Nanobody edits against a DUF3783 domain-containing protein from Spirochaetales

Target: MNNPVIVMHGFTHEQMISIMRAAKAAAKEAGVDPLSIAFSSSTPTNMEWKLKDLIAEVREEHEYMKKNPPNGGRVV

Starting nanobody, numbered sequentially along the chain: EVQLLESGGGLVQAGDSLRLSCAASGRAVSEYDMGWFRQAPGKEREFVAAIDWSGGSTYYADSVKGRFTISRDNAKNTVYLQMNSLKPEDTAIYYCAARSENRVYDLRDPDGYPYWGQGTQVTVSS

Predicted starting complex, target first:
Amino acid sequence: MNNPVIVMHGFTHEQMISIMRAAKAAAKEAGVDPLSIAFSSSTPTNMEWKLKDLIAEVREEHEYMKKNPPNGGRVV
Amino acid sequence: EVQLLESGGGLVQAGDSLRLSCAASGRAVSEYDMGWFRQAPGKEREFVAAIDWSGGSTYYADSVKGRFTISRDNAKNTVYLQMNSLKPEDTAIYYCAARSENRVYDLRDPDGYPYWGQGTQVTVSS
């Protein structure tokens, strides 16, 4: 569970997408695999969580998608 | 996690309207960004519409703007796609998709959605 996590608070969706793209570009230059980074946004619900719990949830879903790639969205 | 079940598809004539429903179970739809995607025979799956977890932002493919409306009813745990002025080109299997409110990804990118329904067929005859 070494995948980096970036948590954003107070941005619009389009702002978060823009920041995510810039962060991936910077990570690549710094020798970090851009696809390893899990990006997170605060919500009213997760603002009540301990930070470690938010990080764990975001990493879990990131790993789930790596093991279960959408494959063009085919249904099993 | 969340399970999604689409309904409301069918055979209609050009110019007709349909409303698709995506009923969620296991988790509340307010915990997810939700999207509608479609796939016509021989074509790649394409983005149709999305609504963020807050309901504050909606997004539409250019081909459906002004005709389709995505909405959410948290009390019924359901997301809707109202499709007006249907065209034969809208013929496809329509899929509902969800991803956690906790993650950020481009709402228009199907590769950002881990959870998918089985799809519902919409056929528009001329």
């Amino acid at each position: 569970m070494n995948n980096p996590v970036i948590v954003m608070h107070g941005f619009t969706h389009e702002q978060m997408i823009s920041i995510m793209r810039a962060a991936k570009a910077a990570a690549k230059e710094a020798g970090v695999d851009p696809l390893s980074i899990a990006f997170s946004s605060s919500t009213p619900t997760n603002m009540e969580w301990k930070l470690k719990d938010l990080i764990a949830e975001v990493r879990e879903e990131h790993e789930y998608m790596k093991k279960n790639p959408p494959n063009g969205g085919r249904v099993v | 996690e969340v399970q999604l079940l689409e309904s409301g598809g069918g055979l209609v004539q050009a110019g007709d309207s349909l409303r698709l429903s995506c009923a969620a179970s296991g988790r509340a739809v307010s915990e997810y960004d939700m999207g509608w995607f479609r796939q016509a025979p021989g074509k790649e799956r394409e983005f149709v519409a999305a609504i963020d977890w807050s309901g504050g932002s909606t997004y539409y493919a250019d081909s459906v703007k002004g005709r389709f409306t995505i909405s959410r009813d948290n009390a019924k745990n359901t997301v809707y796609l109202q499709m007006n002025s249907l065209k034969p080109e809208d013929t496809a299997i329509y899929y509902c998709a969800a991803r956690s409110e906790n993650r950020v990804y481009d709402l228009r990118d199907p590769d950002g959605y881990p959870y998918w329904g089985q799809g519902t067929q919409v056929t528009v005859s001329s």

All structures and binding effects described here are computed predictions, and none has been measured.

1. What does R99E+L107F+P110E do in the nanobody's CDR3? The mutant is expected to be a stronger binder and becomes the parent, the design that receives the next edits. Leu107 met the target's His13, whereas Phe107 lies against His13, Glu14 and Ile17, and the binder's Tyr105 takes over the backbone hydrogen bond to His13. Glu99 makes no lasting contact, and Glu110 only grazes the target's Pro70 and Arg74. A broader ring may cover this helix better, though the edits share the credit.

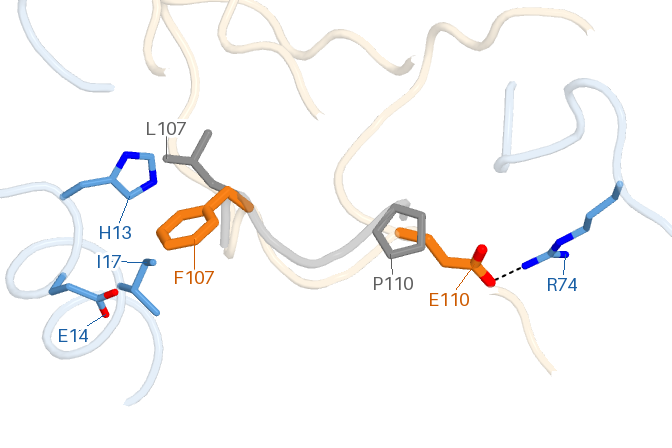
L107F and P110E near the target's His13, Glu14, Ile17 and Arg74, with old side chains gray, new ones orange and target residues blue. The close-ups each come from a single predicted structure, whose polar contacts are dashed; the discussion ignores those that don't recur across predictions.

2. How does R103Y+F107Y+P114F, all in CDR3, compare? It is inferior by the score. Tyr103 hydrogen-bonds to the target's His62 but gives up Arg103's contact with Met65. Tyr107 adds a hydrogen bond to the target's Glu14, and Phe114 reaches its Asn68. Meanwhile, the binder's Tyr115 and Trp116 lose the target's Tyr64 and Pro70, so the new rings may disturb their neighbours.

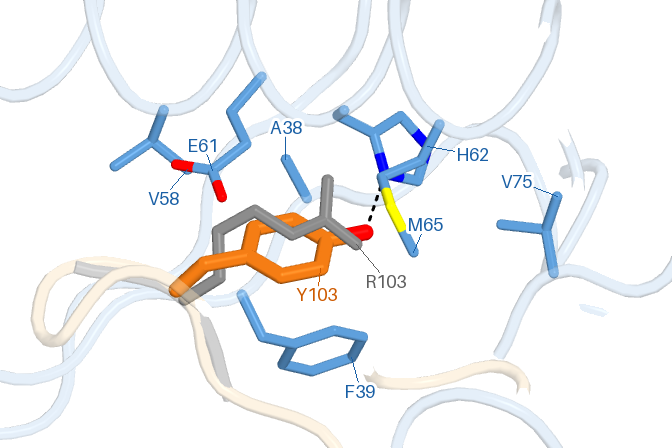
R103Y beside the target's Val58, Glu61, His62 and Met65.

3. What follows from S100E+N102A+Y115N in CDR3? These edits are expected to hurt greatly, and no reliable complex is predicted. The parent's Asn102 hydrogen-bonds to the target's Asn46 and Glu61, which an alanine side chain cannot do. Ser100 also bonds to Glu61, where a glutamate would risk repulsion, and Asn115 lacks the ring that rested on the target's Tyr64.

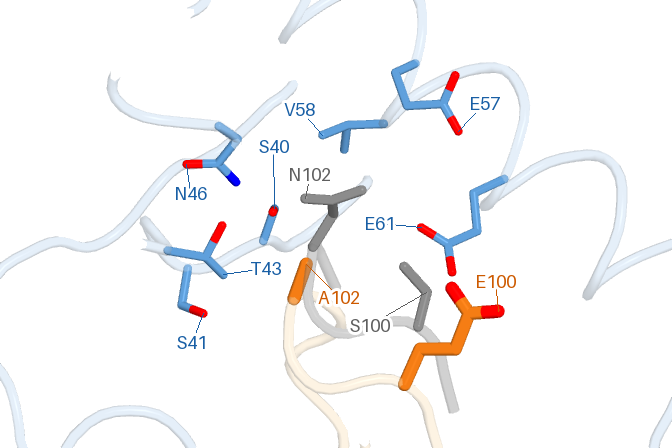
N102A and S100E near the target's Ser40, Ser41, Asn46 and Glu61.

4. Where does R103Y+Y105I+Y115H leave CDR3? The mutant is far inferior by the score, with no dependable placement on the target. The parent's Arg103 and Tyr115 rest on the target helix spanning Glu61 to Met65, while its Tyr105 binds His13 through the backbone. Tyr103 allowed a pose in mutant 2, so it is probably not the whole explanation.

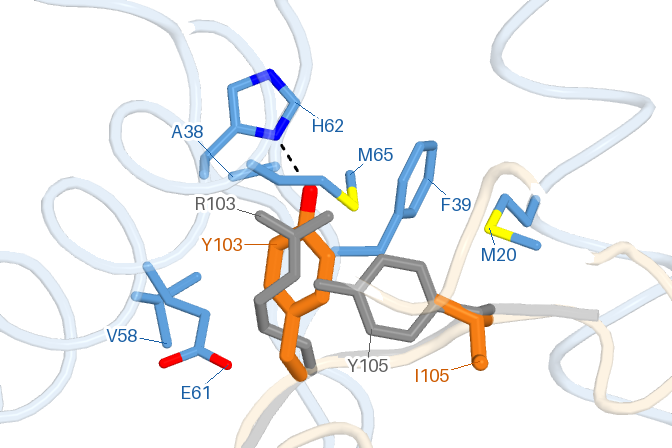
R103Y and Y105I with the target's Met20, Phe39, Glu61, His62 and Met65.

5. What about the CDR3 edits N102W+R103L+Y105S? A weaker binder is expected. Trp102 keeps the backbone bonds to the target's Ser40 and Ser41 and packs against Trp49, Glu57 and Val58, but loses asparagine's bonds to Asn46 and Glu61. Leu103 keeps only Glu61 of arginine's partners, and Ser105 drops the backbone bond to the target's His13. The added bulk apparently does not make up for these losses.

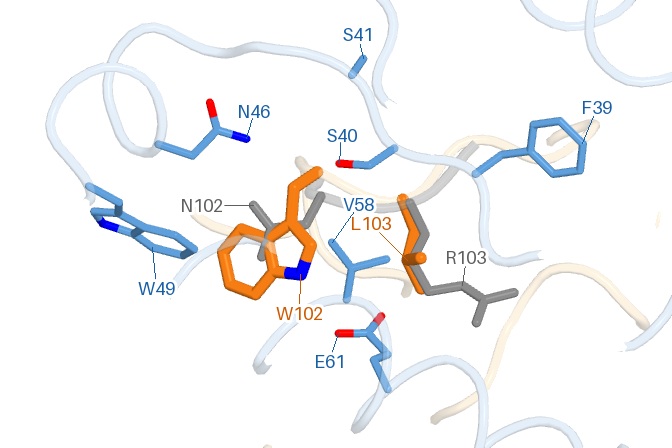
N102W and R103L near the target's Ser40, Asn46, Trp49, Val58 and Glu61.

6. How does Y105V+D111N+P114A, again in CDR3, fare? It is superior by the score and becomes the parent. Val105 keeps the backbone bond to the target's His13, Asn111 skims Met65 and Pro70 as aspartate did, and Ala114 matches proline's packing on Tyr64 and Met65. The binder's Val104 now also reaches the target's Met20. Smaller side chains may let the loop settle against this hydrophobic residue.

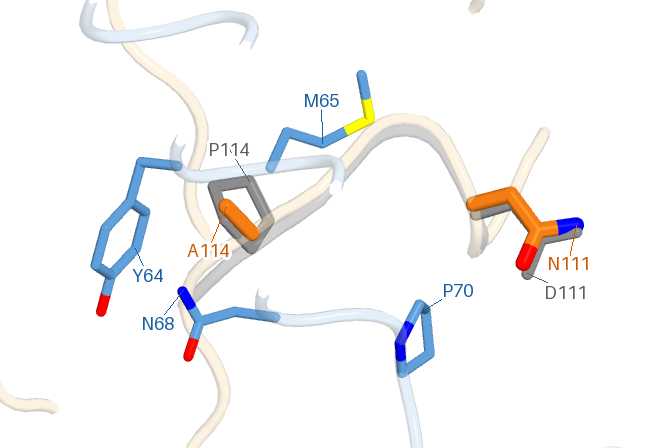
P114A and D111N beside the target's Tyr64, Met65, Asn68 and Pro70.

7. What happens with A28T+S30I+E99V, spanning CDR1 and CDR3? The combination is expected to hurt. None of these positions holds the target before or after, so the effect seems indirect. The binder's Glu31 gains hydrogen bonds to the target's Thr43 and Thr45, but Ser100 loses its bond to Glu61, Glu101 leaves Thr43, and Asn102 loses its backbone pairing with Ser41.

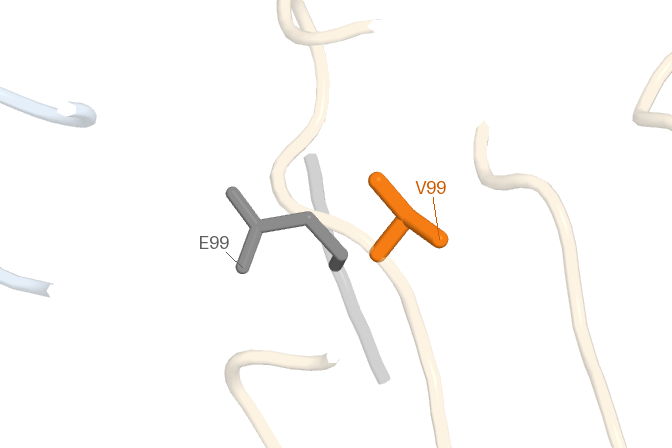
E99V, with no target residue close enough to be drawn.

8. What is the effect of N102I+R103Y+F107A in CDR3? The mutant is expected to be a much weaker binder and has no convincing pose. Isoleucine cannot supply Asn102's side-chain hydrogen bonds, tyrosine replaces the arginine lying along the target's Glu61, His62 and Met65, and alanine removes the ring covering His13 and Ile17. Any of these could contribute.

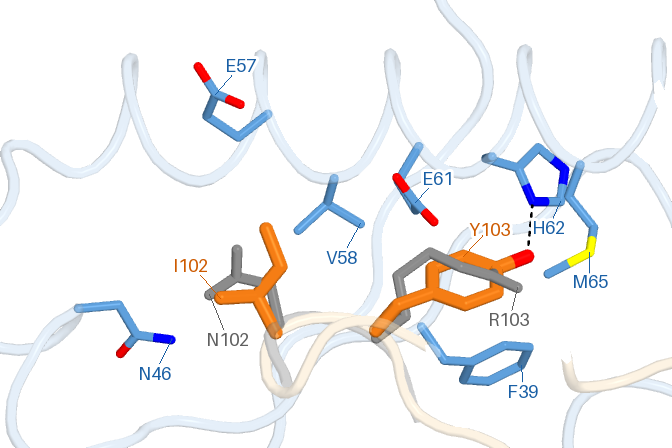
N102I and R103Y near the target's Asn46, Glu61, His62 and Met65.

9. How does CDR3 respond to N102K+Y113I+A114R? The result is far inferior by the score, and its position on the target is uncertain. The parent's Tyr113 only brushes the target's Pro70, but Asn102 sits against Trp49 and Ala114 against Tyr64 and Met65. Long, charged side chains may fit poorly at those two sites.

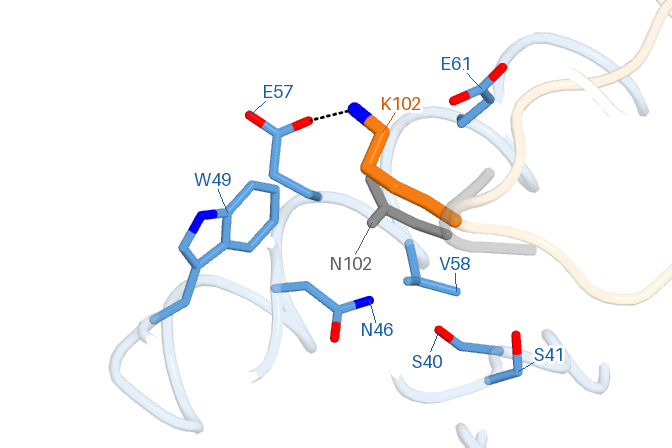
N102K among the target's Ser40, Ser41, Asn46, Trp49 and Glu61.

10. What does D52S+W53Y+R103S bring to CDR2 and CDR3? It is expected to hurt badly. Position 52 stays clear of the target, and Tyr53 keeps tryptophan's packing on the target's Thr43 and Pro44. Ser103 hydrogen-bonds to the target's Glu61 but gives up arginine's packing along that helix, and the binder's Phe107 loses Ile17. The shortened side chain at 103 is a plausible cause.

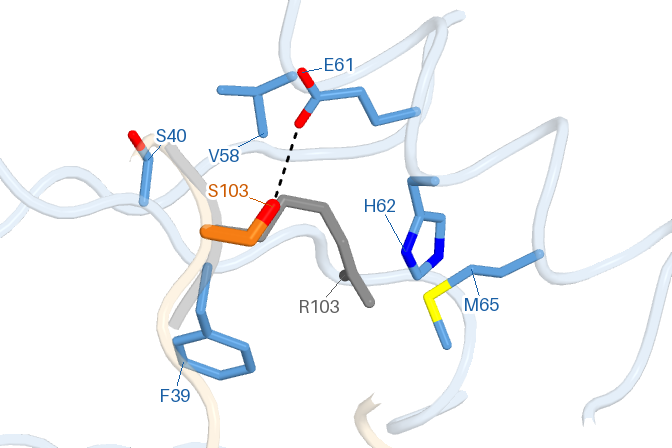
R103S facing the target's Val58, Glu61, His62 and Met65.

11. How does the CDR3 mutant E101I+N102Q+Y115L rank? By the score it is far inferior, and no trustworthy pose emerges. The parent's Glu101 leans on the target's Thr43 and its Tyr115 on Tyr64, and both give way to aliphatic side chains. Gln102 keeps the amide that served the target's Asn46 and Glu61, but on a longer chain. The effects cannot be separated.

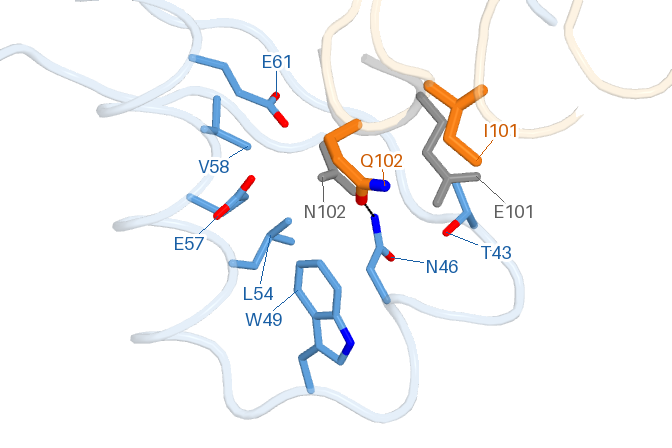
N102Q and E101I near the target's Thr43, Asn46, Trp49 and Glu61.

12. What comes of E101R+F107L+A114I in CDR3? Expect a much weaker binder. Arg101 stays on the target's Thr43 and adds a hydrogen bond to Thr45, while Leu107 keeps His13 but loses Ile17. Ile114 still meets the target's Tyr64 and Met65, yet the binder's Arg103 no longer packs against His62 and Met65. Extra bulk at 114 may push the loop off this helix.

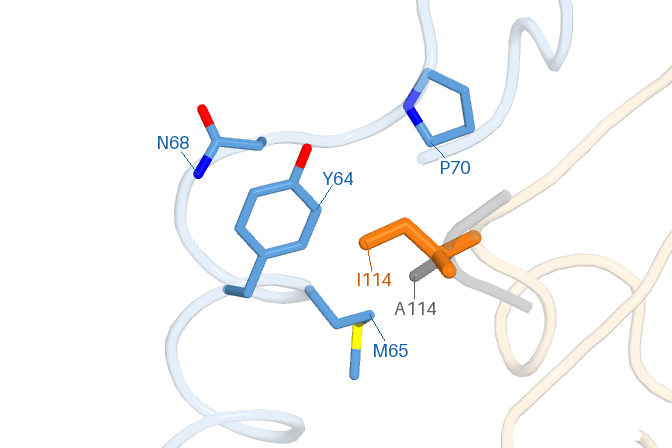
A114I beside the target's Tyr64, Met65, Asn68 and Pro70.

13. And D33N+T58I+R103L, with an edit in each CDR? This mutant is expected to be a stronger binder and becomes the parent. Asn33 drops aspartate's faint touch on the target's His13, and position 58 remains out of contact. Leu103 retains arginine's packing on the target's Glu61, His62 and Met65 without the hydrogen bond to His62, suggesting that the site needs nonpolar coverage more than charge. The binder's Phe107 loses Ile17, however, and the contacts do not explain the gain.

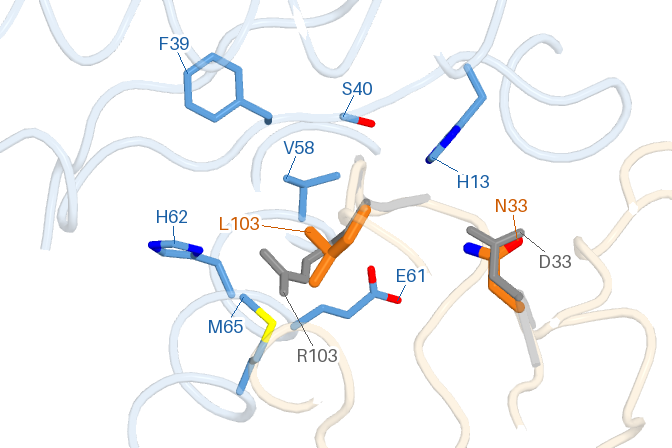
R103L and D33N with the target's His13, Glu61, His62 and Met65.

14. What do S30I+E31N+G55A do in CDR1 and CDR2? Together they are expected to hurt. Positions 30 and 55 remain off the target, and Asn31 now skirts its Thr43, Pro44 and Thr45. As in mutant 7, which also carried S30I, the binder's Glu101 leaves Thr43 and Asn102 loses its backbone pairing with Ser41. Isoleucine at 30 may shift the neighbouring CDR3, though it is never tested alone.

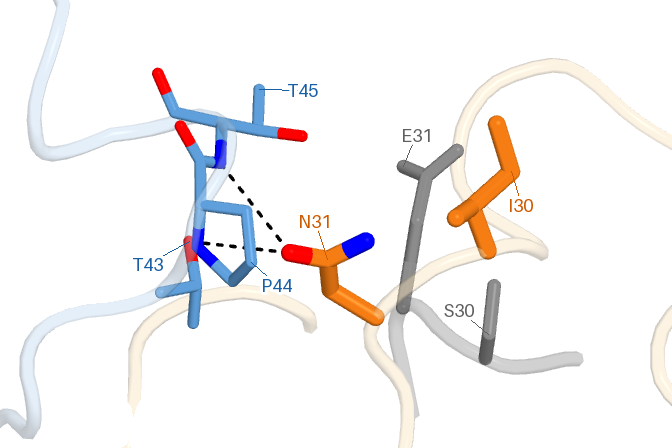
E31N and S30I near the target's Thr43, Pro44 and Thr45, with the old binder laid onto the new pose.

15. Where does the CDR3 mutant E101S+N102Q+A114M stand? It is far inferior by the score. Gln102 reproduces asparagine's contacts, so these alone do not secure the outcome. Ser101 makes only glancing contact with the target's Thr43, where glutamate packed. Met114 extends to the target's Glu61 while the binder's Leu103 loses His62, echoing the possible crowding in mutant 12.

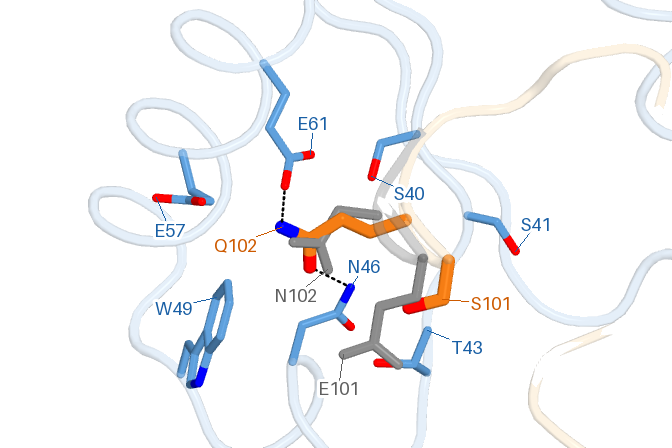
N102Q and E101S near the target's Ser41, Thr43, Asn46, Trp49 and Glu61.

16. How does N102G+L103G+V105S affect CDR3? A far weaker binder is expected, with no credible bound arrangement. The glycines remove Asn102's bonds to the target's Asn46 and Glu61 and Leu103's packing along the helix. They probably also loosen the backbone, while serine makes position 105, beside the target's His13, more polar.

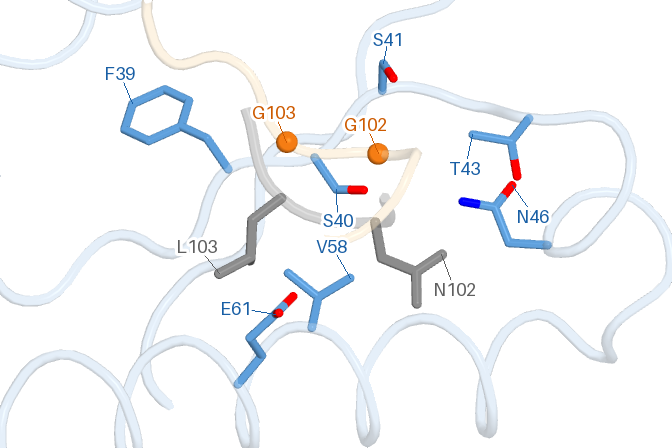
N102G and L103G near the target's Phe39, Ser40, Asn46 and Glu61.

17. What is predicted for S100P+N111I+Y115F in CDR3? The edits are expected to hurt severely. Ile111 and Phe115 keep their predecessors' contacts with the target's Pro70 and Tyr64. Pro100, however, loses serine's hydrogen bond and packing with the target's Glu61, and the binder's Leu103 slips off His62. Proline donates no hydrogen bond and constrains the backbone, making it the likeliest cause.

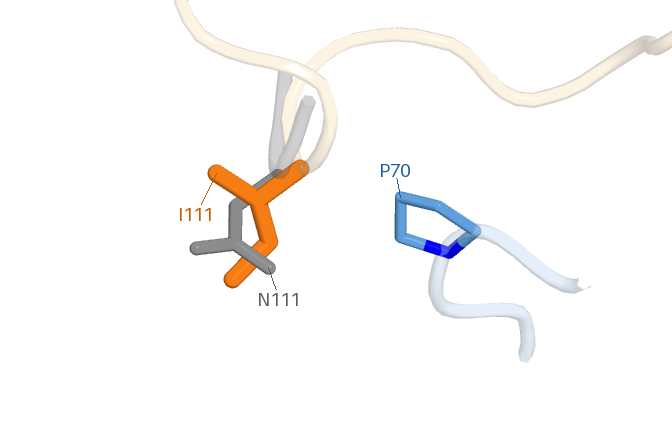
N111I beside the target's Pro70.

18. How does A28T+W53Y+G56D, in CDR1 and CDR2, compare? It is about level by the score, and the parent is kept. Positions 28 and 56 stay away from the target, while Tyr53 covers the target's Thr43 and Pro44 as tryptophan did. Either ring seems adequate, which points to D52S or R103S for the loss in mutant 10.

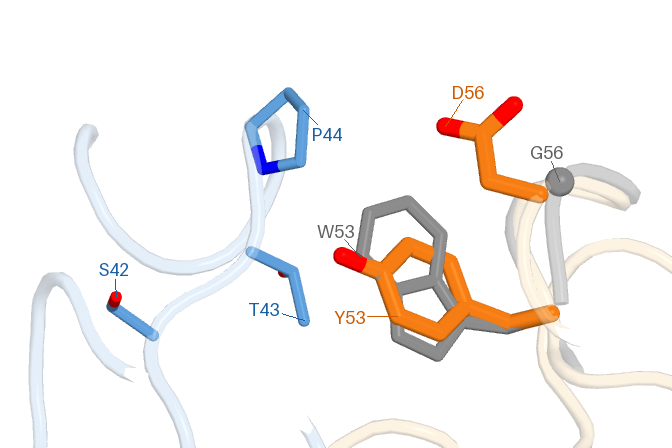
W53Y and G56D near the target's Ser42, Thr43 and Pro44.

19. What does Y59E+D106Y+G112E do across CDR2 and CDR3? The mutant is expected to bind much more weakly, and the prediction cannot place it reliably. The parent's Tyr59 and Gly112 only brush the target's His13 and Met65, while Asp106 rests on Ile17. Tyrosine removes a charge that paired with the target's Arg21 in the starting design, and glutamate at 112 may strain a turn suited to glycine.

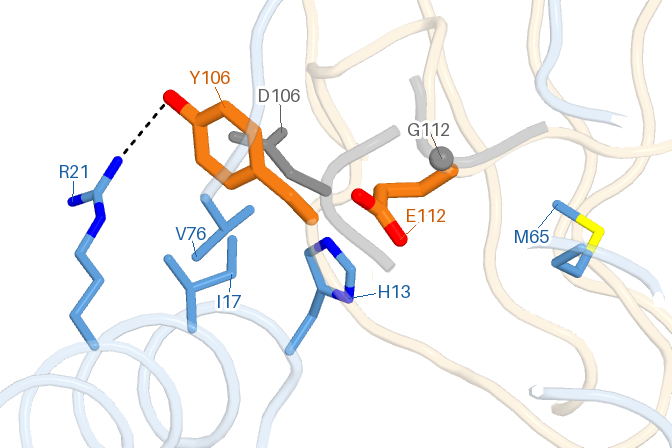
D106Y and G112E near the target's His13, Ile17, Arg21 and Met65.

The best design is mutant 13, which carries the edits of mutants 1, 6 and 13. It is far superior to the start by the score, and its interface is predicted with confidence.

Final nanobody: EVQLLESGGGLVQAGDSLRLSCAASGRAVSEYNMGWFRQAPGKEREFVAAIDWSGGSIYYADSVKGRFTISRDNAKNTVYLQMNSLKPEDTAIYYCAAESENLVVDFRDENGYAYWGQGTQVTVSS

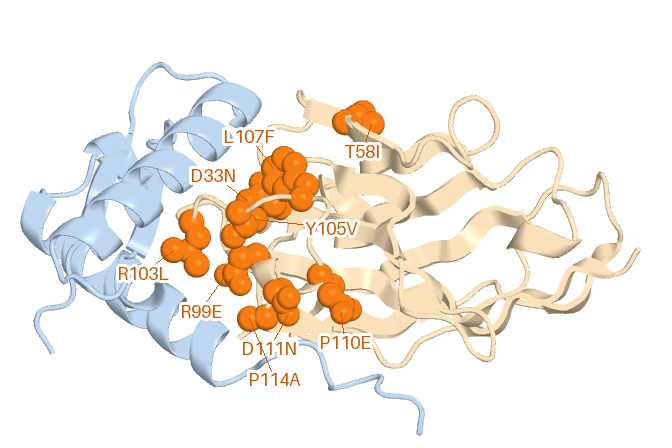
The whole final complex, with the target pale blue, the binder pale orange and side chains that differ from the start as orange spheres.

The predictions favor a CDR3 that pairs its backbone with the target's strand at Phe39 to Ser41 and covers the helices on either side. The binder's Asn102 supplies a compact amide for the target's Asn46 and Glu61, and Ser100 a small hydrogen-bond donor for Glu61. Val104, never edited, pairs with the target's Phe39 and packs against Met16 and Met20.

Around this core, the favored binder side chains are leucine at 103 along the target's Glu61, His62 and Met65, valine at 105 and phenylalanine at 107 by His13, and a small residue at 114 against Tyr64 and Met65. Position 53 takes tryptophan or tyrosine over the target's Thr43 and Pro44. The binder's Glu101, Asp106 and Tyr115, which rest on the target's Thr43, Ile17 and Tyr64, are best retained.

Because the edits come in groups, the warnings are inferences. The predictions argue against replacing the binder's Asn102 or Ser100, putting tyrosine or a very small residue at 103, adding bulk at 114, and making CDR1 edits that shift CDR3 off the target's strand.